# Nanobody mutations against a GCN5-related N-acetyltransferase

The binder covers a mostly helical surface of a GCN5-related N-acetyltransferase from Alphaproteobacteria. The patch includes a few loop residues and mixes hydrophobic side chains with charged and polar ones. All structures and binding effects here come from computational prediction, and none is measured.

Target sequence: MNTRTTPSLFEARDDHQDAVAHYLRLTRQVLPQLARQHGAQWPVKHDHCFQRIVLDTICGGVWYDYLARPAYKHINQQQARRAVQLCEDIIAKRVDIHALNQQSLIWRGKV

Starting nanobody (VHH): QVQLVETGGGLVQPGGSLRLSCTASGYTSTFSFDNWVRQAPGKGLEWLSGIYEGNGRTYYVDSVKGRFTISRDNAKNTLYLQMNSLQPDDTAVYFCARGYTITPPGGFAYWGQGTQVTVSS

Co-folded model of the target and the binder:
Amino acid sequence: MNTRTTPSLFEARDDHQDAVAHYLRLTRQVLPQLARQHGAQWPVKHDHCFQRIVLDTICGGVWYDYLARPAYKHINQQQARRAVQLCEDIIAKRVDIHALNQQSLIWRGKV
Amino acid sequence: QVQLVETGGGLVQPGGSLRLSCTASGYTSTFSFDNWVRQAPGKGLEWLSGIYEGNGRTYYVDSVKGRFTISRDNAKNTLYLQMNSLQPDDTAVYFCARGYTITPPGGFAYWGQGTQVTVSS
Repeated sequence: MNTRTTPSLFEARDDHQDAVAHYLRLTRQVLPQLARQHGAQWPVKHDHCFQRIVLDTICGGVWYDYLARPAYKHINQQQARRAVQLCEDIIAKRVDIHALNQQSLIWRGKV
Repeated sequence: QVQLVETGGGLVQPGGSLRLSCTASGYTSTFSFDNWVRQAPGKGLEWLSGIYEGNGRTYYVDSVKGRFTISRDNAKNTLYLQMNSLQPDDTAVYFCARGYTITPPGGFAYWGQGTQVTVSS
């Protein structure tokens, strides 16, 4: 018996996976490349540092308290979209990466 | 593309009230802070109030507690600031700002154009 599958349900899951993949590309490739171009002007350079900053920010605290590891398998569609938007806001300099890094470190008790 | 537009400013007498509105377009807000900030003539930016969209928690600078109330209508994507007991030193341009932190201004990604509030007899 065929169960009617609406395009919006299938597209919503595909959109979720696309958003997660985009977040991973932005944090693994794009942001580290920009950090190399900015040198000492940026406070972090490596993919895991960008992932920490982005995940902490969208969770509102240390992301380990909100998400199971590995994070990219456990963020929902809304979180993935927010993560991508934050990465794009960093790239476009609409938000200061220093402020985001400082907040992440404060939540973690490291400053 | 996120856009923020403030309305509701104007001229009021001391002791008066105003309600500011800030309508946002082009974003879905999860885990973000919506904020009101003002700039008095010749002064720097002063953060006034914020609301966290995820749980509705509100925050105020001490100088406006009890007089100003921040609220949000999620269905209309609209942020409000109810201002009561206004005094001349509340005269400023009032901005709404969407951010990722409560640490202004570096954590605010989007700003409105501002709306003038003038409190004068």

Numbering is sequential along each chain, not by an antibody scheme. The starting binder engages through its CDR3 loop. Tyr100 rests against target Thr57, Arg82, Leu86, Asp89 and Val95 and hydrogen-bonds to Asp89. Binder Thr101 meets target Leu100 and Gln103, binder Gly106 shares a backbone hydrogen bond with target Asp96, and binder Ala109 lies against target Arg94.

Each step mutates the baseline, meaning the best binder design so far.

## Step 1: Ile102Val and Phe108Met

With Ile102Val and Phe108Met, the binder is predicted to bind about equally well. Both CDR3 positions are marginal: 102 grazes target Gln103 before and after, while 108 grazes target Arg94 and, as methionine, Val95 too. The baseline stays.

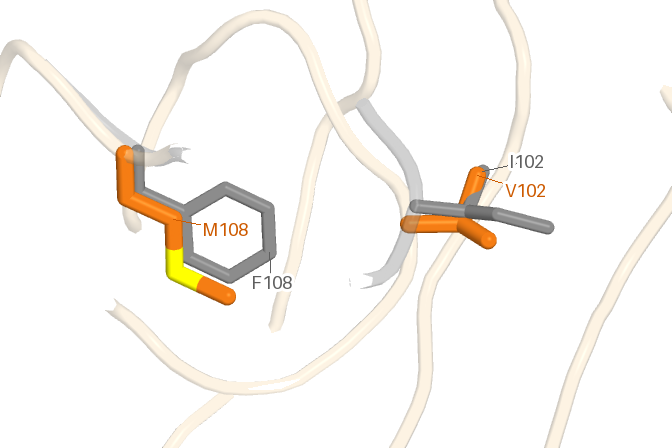
Ile102Val and Phe108Met, with old side chains gray and new ones orange; target residues, blue when drawn, are too distant to appear. The close-ups each come from a single predicted structure, whose polar contacts are dashed; the description keeps to bonds found in a majority of the models.

## Step 2: Phe33Trp and Gly106Ser

Versus the baseline, the Phe33Trp, Gly106Ser variant is predicted to be the weaker binder. Phe33 in CDR1 has no stable contact, whereas Gly106 bonds to the backbone of target Asp96. A side chain might disturb that close approach, but the variant cannot be placed reliably, and either mutation could be responsible. Both are dropped.

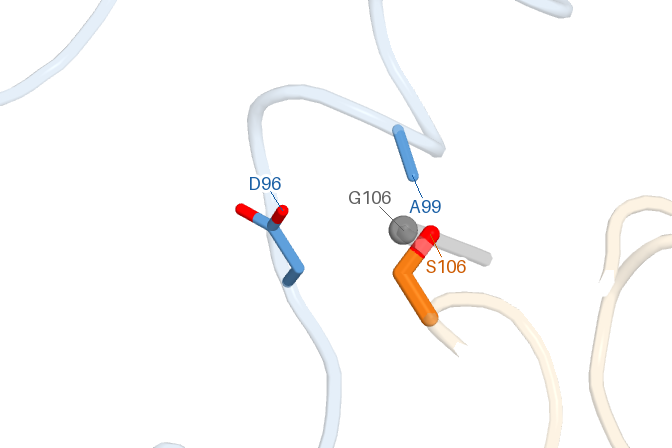
Gly106Ser beside target Asp96 and Ala99.

## Step 3: Phe31Tyr and Gly106Ala

Phe31Tyr with Gly106Ala leaves predicted affinity about level. In the baseline, Phe31 in CDR1 brushes target Gln79, and Gly106 has its bond to target Asp96. The variant's placement is uncertain, so contacts cannot explain the tie. Neither mutation is kept.

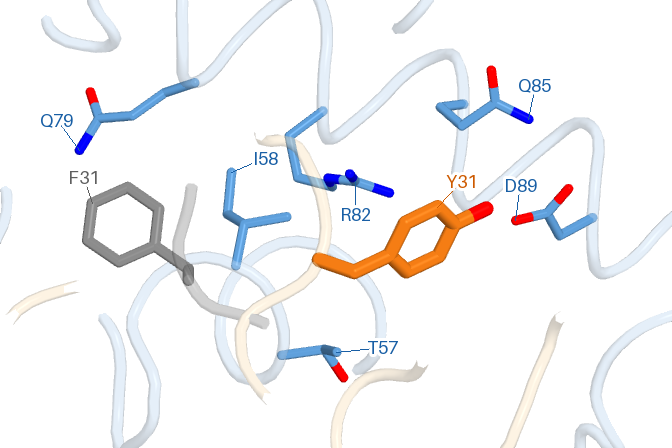
Phe31Tyr laid onto the baseline pose, near target Gln79, Arg82, Gln85 and Asp89.

## Step 4: Phe31Tyr and Ala109Asn

Relative to the baseline, Phe31Tyr and Ala109Asn make the modelled interaction stronger. Position 31 trades its faint contact with target Gln79 for a hydrogen bond to target Asp89, whose carboxylate suits a tyrosine hydroxyl. Position 109 in CDR3 loses its contact with target Arg94. The new bond plausibly helps, although Phe31Tyr brings no gain with its partner in step 3. Both mutations enter the baseline.

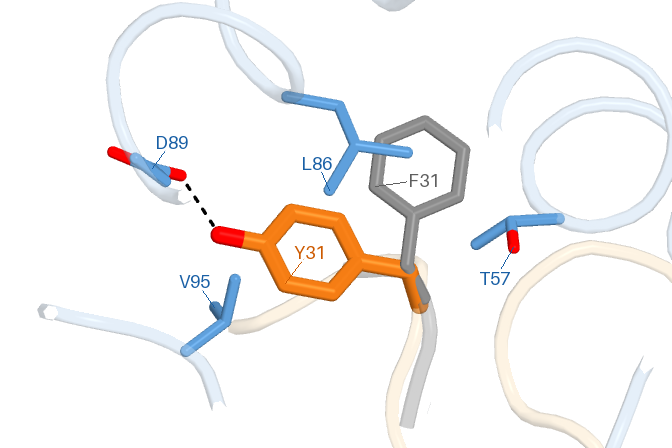
Phe31Tyr, with the old binder laid onto the new pose, near target Thr57, Leu86, Asp89 and Val95.

## Step 5: Phe33Trp and Pro105Leu

If Phe33Trp and Pro105Leu are made, the binder is expected to bind far worse. Phe33 now sits against target Gln103 and Trp107, while Pro105 in CDR3 has no lasting contact. The variant has no dependable pose. A larger ring may crowd the interface, or losing proline may loosen the loop. The baseline stays.

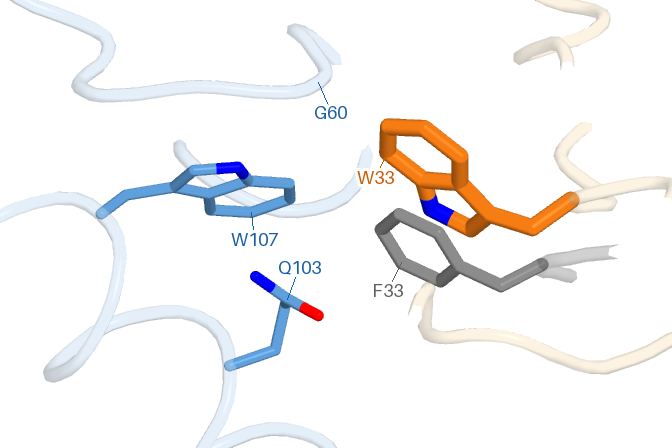
Phe33Trp beside target Gly60, Gln103 and Trp107.

## Step 6: Thr30Ser and Ile102Gly

The Thr30Ser, Ile102Gly variant is modelled as a weaker binder than the baseline. Thr30 in CDR1 only skims target Arg82, and the Ile102 backbone hydrogen-bonds to target Gln103. Glycine could still make that bond, but its flexibility may leave the backbone less well positioned. No reliable structure confirms this, and the pair is discarded.

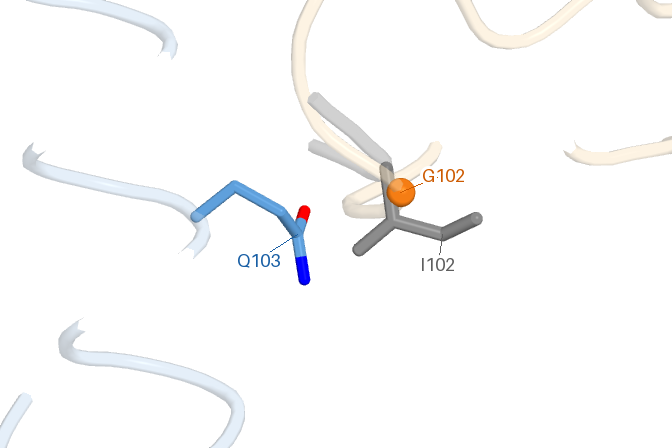
Ile102Gly beside target Gln103.

## Step 7: Tyr31Phe and Gly54His

Tyr31Phe with Gly54His gives a loss in predicted affinity. Phenylalanine lacks the hydroxyl that Tyr31 offers target Asp89, and histidine adds bulk where Gly54 in CDR2 just reaches target Arg82. Either could hurt, and the variant's position is too uncertain to say which. Neither is kept.

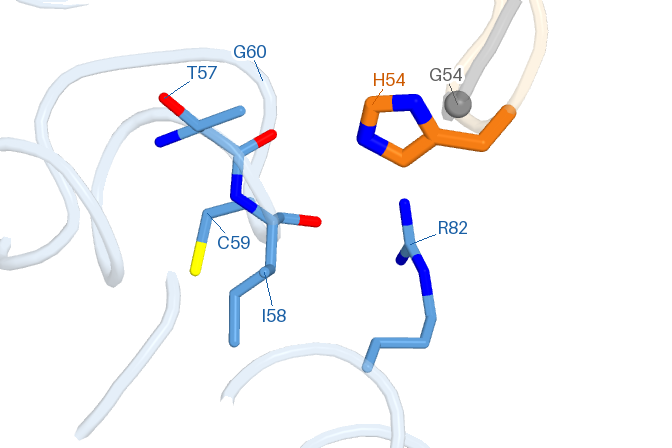
Gly54His laid onto the baseline pose, near target Thr57, Ile58, Cys59, Gly60 and Arg82.

## Step 8: Tyr31Arg and Phe33Leu

Relative to the baseline, Tyr31Arg and Phe33Leu make the computed interaction much weaker. Two engaged aromatics go at once: Tyr31, bonded to target Asp89, and Phe33, lying against target Gln103 and Trp107. Arginine could in principle pair with the aspartate, but no convincing complex emerges. The baseline stays.

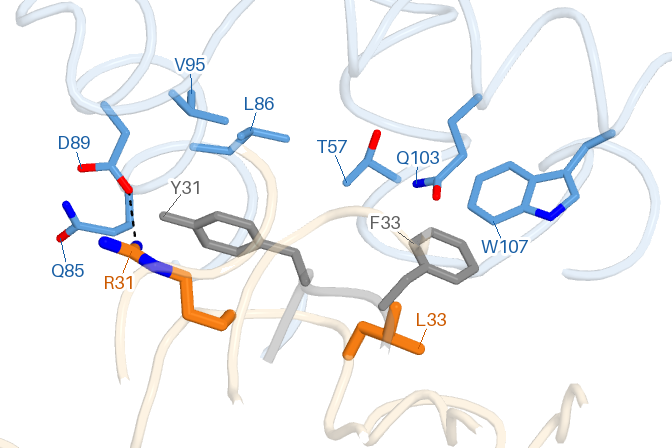
Tyr31Arg and Phe33Leu near target Leu86, Asp89, Gln103 and Trp107.

## Step 9: Tyr31Lys and Asn55Ser

With Tyr31Lys and Asn55Ser, the binder is predicted to bind far worse. In the baseline, Tyr31 bonds to target Asp89, and Asn55 in CDR2 bonds to the backbone of target Cys59 and Gly60. The variant cannot be placed with confidence. Positive charge may be a poor substitute for tyrosine, and serine may be too short for asparagine's bonds. Both are dropped.

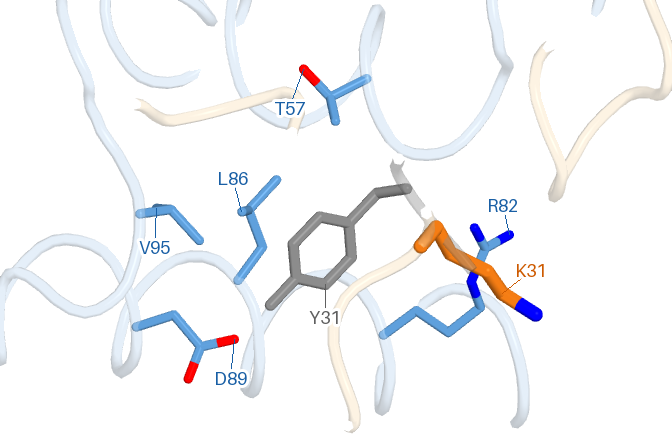
Tyr31Lys laid onto the baseline pose, near target Arg82, Leu86, Asp89 and Val95.

## Step 10: Tyr52Asn and Ile102Val

Versus the baseline, the Tyr52Asn, Ile102Val variant is predicted to be the stronger binder. Tyr52 in CDR2 bonds to the backbone of target Thr57 and presses on Gly60, whereas Asn52 merely brushes Gly60. Val102 keeps the backbone bond to target Gln103.

New hydrogen bonds join binder Asn55 to target Tyr66 and the binder's Tyr100 backbone to target Gln103. The smaller side chains may let neighbouring residues settle more favorably. Both mutations are carried forward.

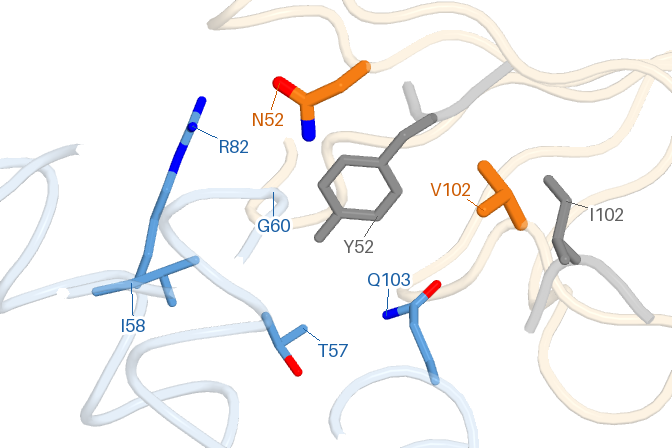
Tyr52Asn and Ile102Val near target Thr57, Gly60 and Gln103.

## Step 11: Pro104Ile

Pro104Ile gives a gain in predicted affinity. The CDR3 proline has no stable contact, but isoleucine lies along a target helix, against Ala99, Gln102, Gln103 and Ile106. Binder Thr30 and Ser32 also gain hydrogen bonds to target Arg82, while binder Asn55 loses those to target Cys59, Gly60 and Tyr66. This lone mutation accounts for the gain, probably because its branched, nonpolar side chain covers more helix surface. It joins the baseline.

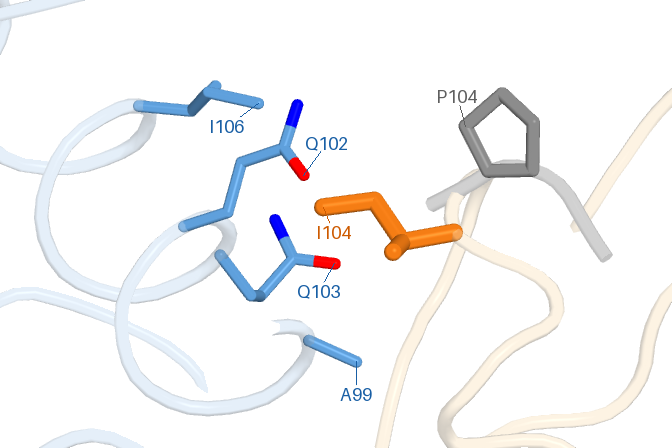
Pro104Ile beside target Ala99, Gln102, Gln103 and Ile106.

## Step 12: Thr30Asp and Thr103Gly

Relative to the baseline, Thr30Asp and Thr103Gly strengthen the modelled interaction. Thr30 has a backbone bond to target Arg82 and rests on Gln85, whereas Asp30 only grazes both. Binder position 103 in CDR3 loses a faint contact with target Gln103. These contacts do not explain the gain, though a negative charge near the arginine may help. Both mutations are kept.

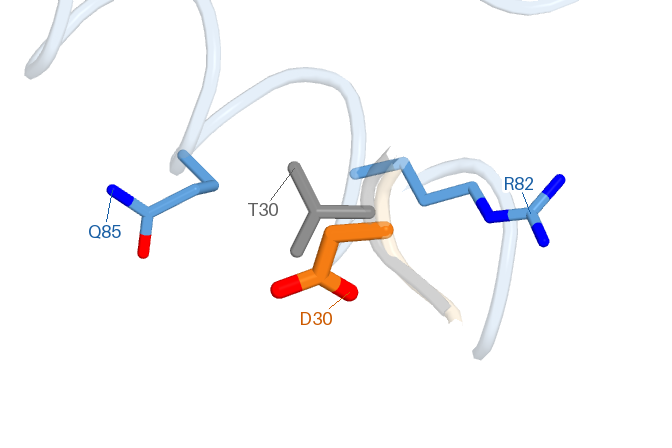
Thr30Asp beside target Arg82 and Gln85.

## Step 13: Asp30Glu and Gly107Glu

If Asp30Glu and Gly107Glu are made, the binder is expected to bind far worse. Asp30 lightly touches target Arg82 and Gln85, as Gly107 in CDR3 does target Val95 and Ala99. The first mutation only lengthens an acid, while the second puts bulk and charge beside nonpolar residues. That makes the second the likelier cause, but there is no trustworthy pose to check. The baseline stays.

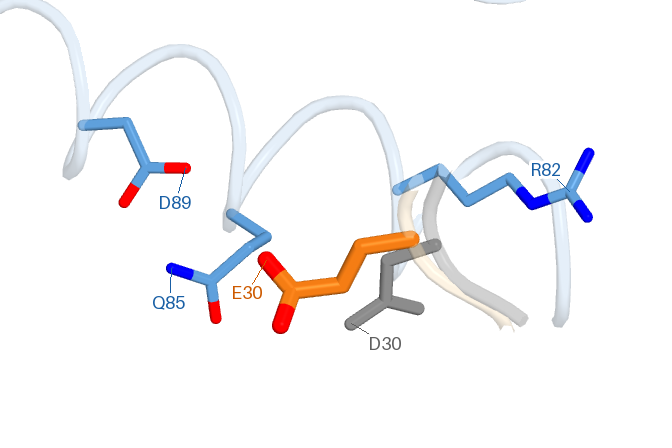
Asp30Glu laid onto the baseline pose, near target Arg82, Gln85 and Asp89.

## Step 14: Tyr100Asn and Ile104Arg

The Tyr100Asn, Ile104Arg variant is modelled as a much weaker binder than the baseline. Tyr100 nestles among target Thr57, Leu86, Val95 and Leu100 and bonds to Asp89, while Ile104 covers target Ala99, Gln102 and Gln103. A small amide and a charged side chain probably forfeit much of this packing, and the variant finds no clear placement. Both are dropped.

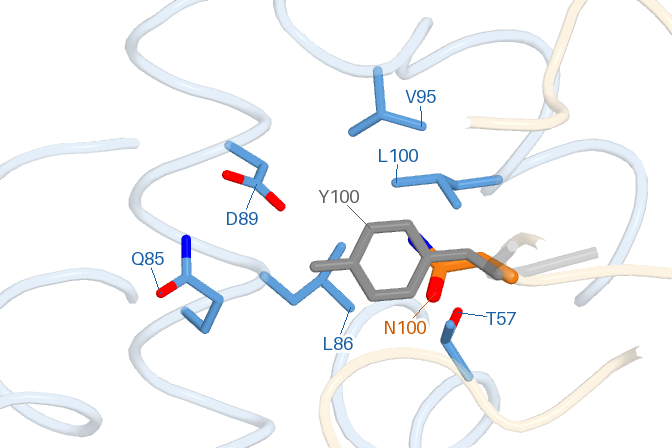
Tyr100Asn laid onto the baseline pose, near target Thr57, Leu86, Asp89, Val95 and Leu100.

## Step 15: Gly106Glu

Gly106Glu leaves predicted affinity roughly unchanged. By now Gly106 only skims target Val95, Asp96 and Ala99. Glutamate skims the last two, and binder Thr101 picks up contact with target Ala99. The position seems peripheral enough to accept a large side chain. The baseline retains glycine.

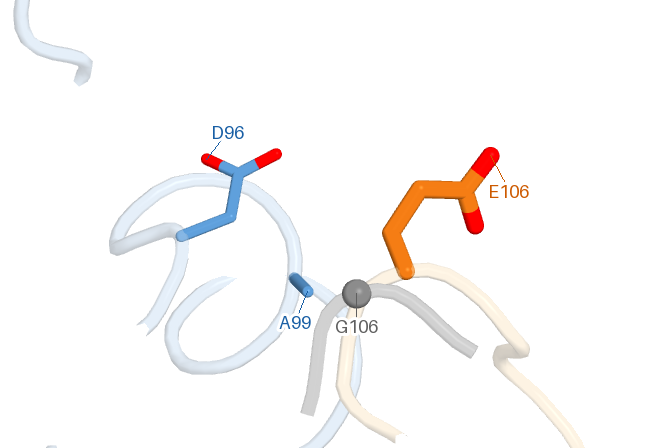
Gly106Glu beside target Asp96 and Ala99.

## Step 16: Asn55Met and Tyr100Ile

Relative to the baseline, Asn55Met and Tyr100Ile make the computed interaction far weaker. Ile100 touches target Val95, Asp96 and Leu100, but loses tyrosine's contacts with Thr57 and Leu86 and its bond to Asp89. Position 55 moves from grazing target Tyr66 to lying against target Ile58.

The binder shifts: Asp30 meets target Arg82, Tyr31 takes up target Leu86 and Asp89, and Ile104 leaves target Ala99. These new contacts apparently cannot make up for the losses. Neither mutation is kept.

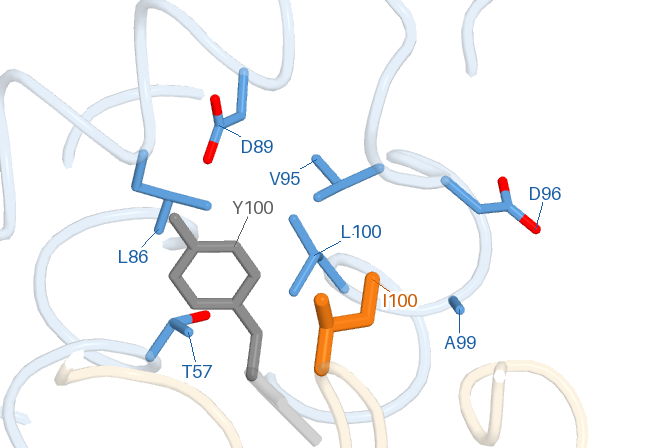
Tyr100Ile near target Thr57, Leu86, Asp89, Val95, Asp96 and Leu100.

## Step 17: Phe33Trp and Thr58Ile

With Phe33Trp and Thr58Ile, the binder is predicted to bind better. Either ring at position 33 sits against target Gly60 and Trp107, and binder position 58 in CDR2 has no stable contact before or after. Binder Asn55 regains its hydrogen bonds to target Tyr66 and the backbone of Cys59 and Gly60.

The broader ring may fit this interface well, or the CDR2 mutation may act indirectly. Given steps 2 and 5, any benefit from tryptophan seems to depend on the rest of the sequence. Both mutations enter the baseline.

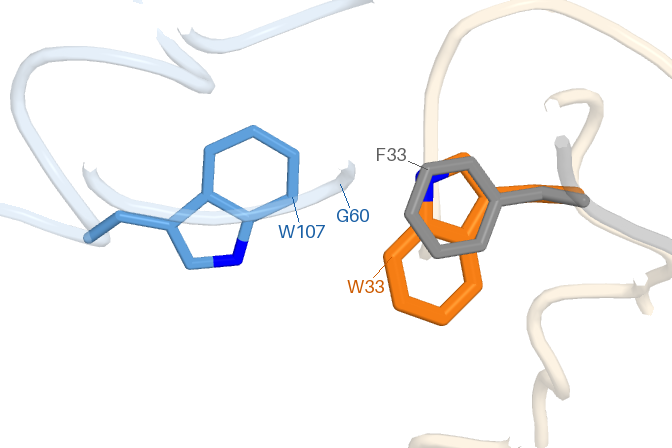
Phe33Trp beside target Gly60 and Trp107.

## Step 18: Tyr31Asp and Val102His

Versus the baseline, the Tyr31Asp, Val102His variant is predicted to be the weaker binder by far. Tyr31 no longer has a lasting contact, and Asp31 only brushes target Ile58 and Arg82. His102 keeps the backbone bond to target Gln103, presses on Gln103 and Trp107, and hydrogen-bonds to the latter. Binder Tyr59 loses its own bond to target Trp107, while binder Gly106 regains its backbone bond with target Asp96.

The contacts alone do not explain so large a drop. Histidine may displace a better partner, or aspartate may sit poorly near acidic target Asp89. The pair is discarded.

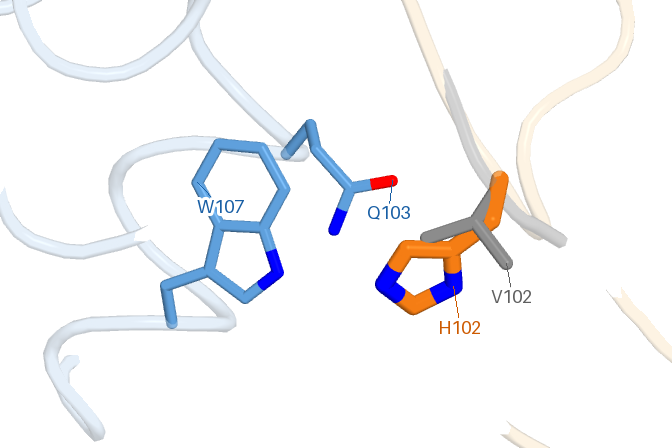
Val102His beside target Gln103 and Trp107.

## Step 19: Ser29Gly

Ser29Gly gives about the same predicted affinity. The CDR1 serine just reaches target Arg82, and glycine has no stable contact, so little seems to be lost. The baseline stays.

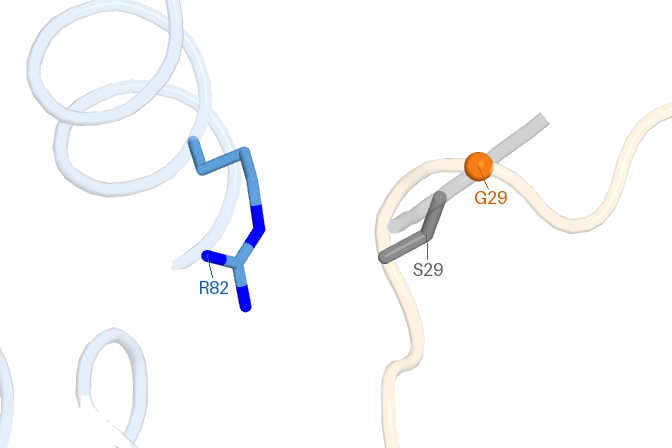
Ser29Gly beside target Arg82.

## The final design

The best design is the one from step 17, predicted to bind far better than the start and with a confidently modelled interface. It carries Thr30Asp, Phe31Tyr, Phe33Trp, Tyr52Asn, Thr58Ile, Ile102Val, Thr103Gly, Pro104Ile and Ala109Asn.

Final sequence: QVQLVETGGGLVQPGGSLRLSCTASGYTSDYSWDNWVRQAPGKGLEWLSGINEGNGRIYYVDSVKGRFTISRDNAKNTLYLQMNSLQPDDTAVYFCARGYTVGIPGGFNYWGQGTQVTVSS

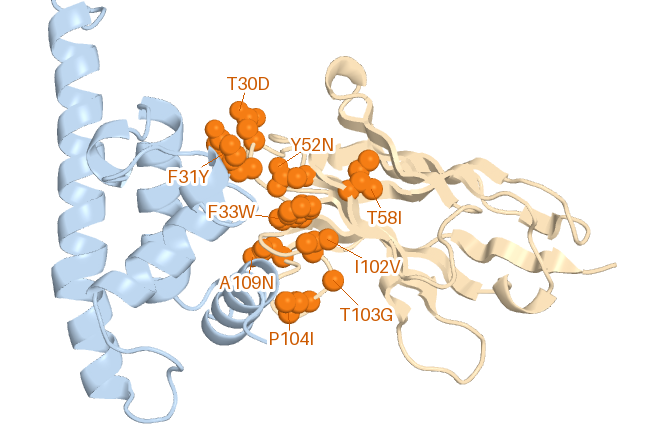
The final complex, with the target pale blue, the binder pale orange and side chains that differ from the start as orange spheres.

## What this target wants from a binder

The predictions favor an interface centred on CDR3. Tyrosine at 100 offers a ring to target Thr57, Leu86, Val95 and Leu100 and a hydroxyl to Asp89. A branched hydrophobe at 104 covers target Ala99, Gln102 and Gln103, and isoleucine there is the only gain traced to a single mutation. Binder Thr101 and the Val102 backbone hold target Gln103, and binder Asn109 ends up bonded to the backbone of target Arg94.

Around that core, the favored design has an acid at 30 forming a salt bridge with target Arg82, and an aromatic at 33 against target Gly60 and Trp107. In CDR2, the Asn55 amide bonds to target Cys59, Gly60 and Tyr66, and Tyr59 bonds to target Trp107.

The predictions disfavor replacing binder Tyr100 or Asn55, placing charge at binder positions 31, 104 or 107, and using glycine or histidine at 102. Each of these warnings comes from paired mutations, so none pins the loss on one residue.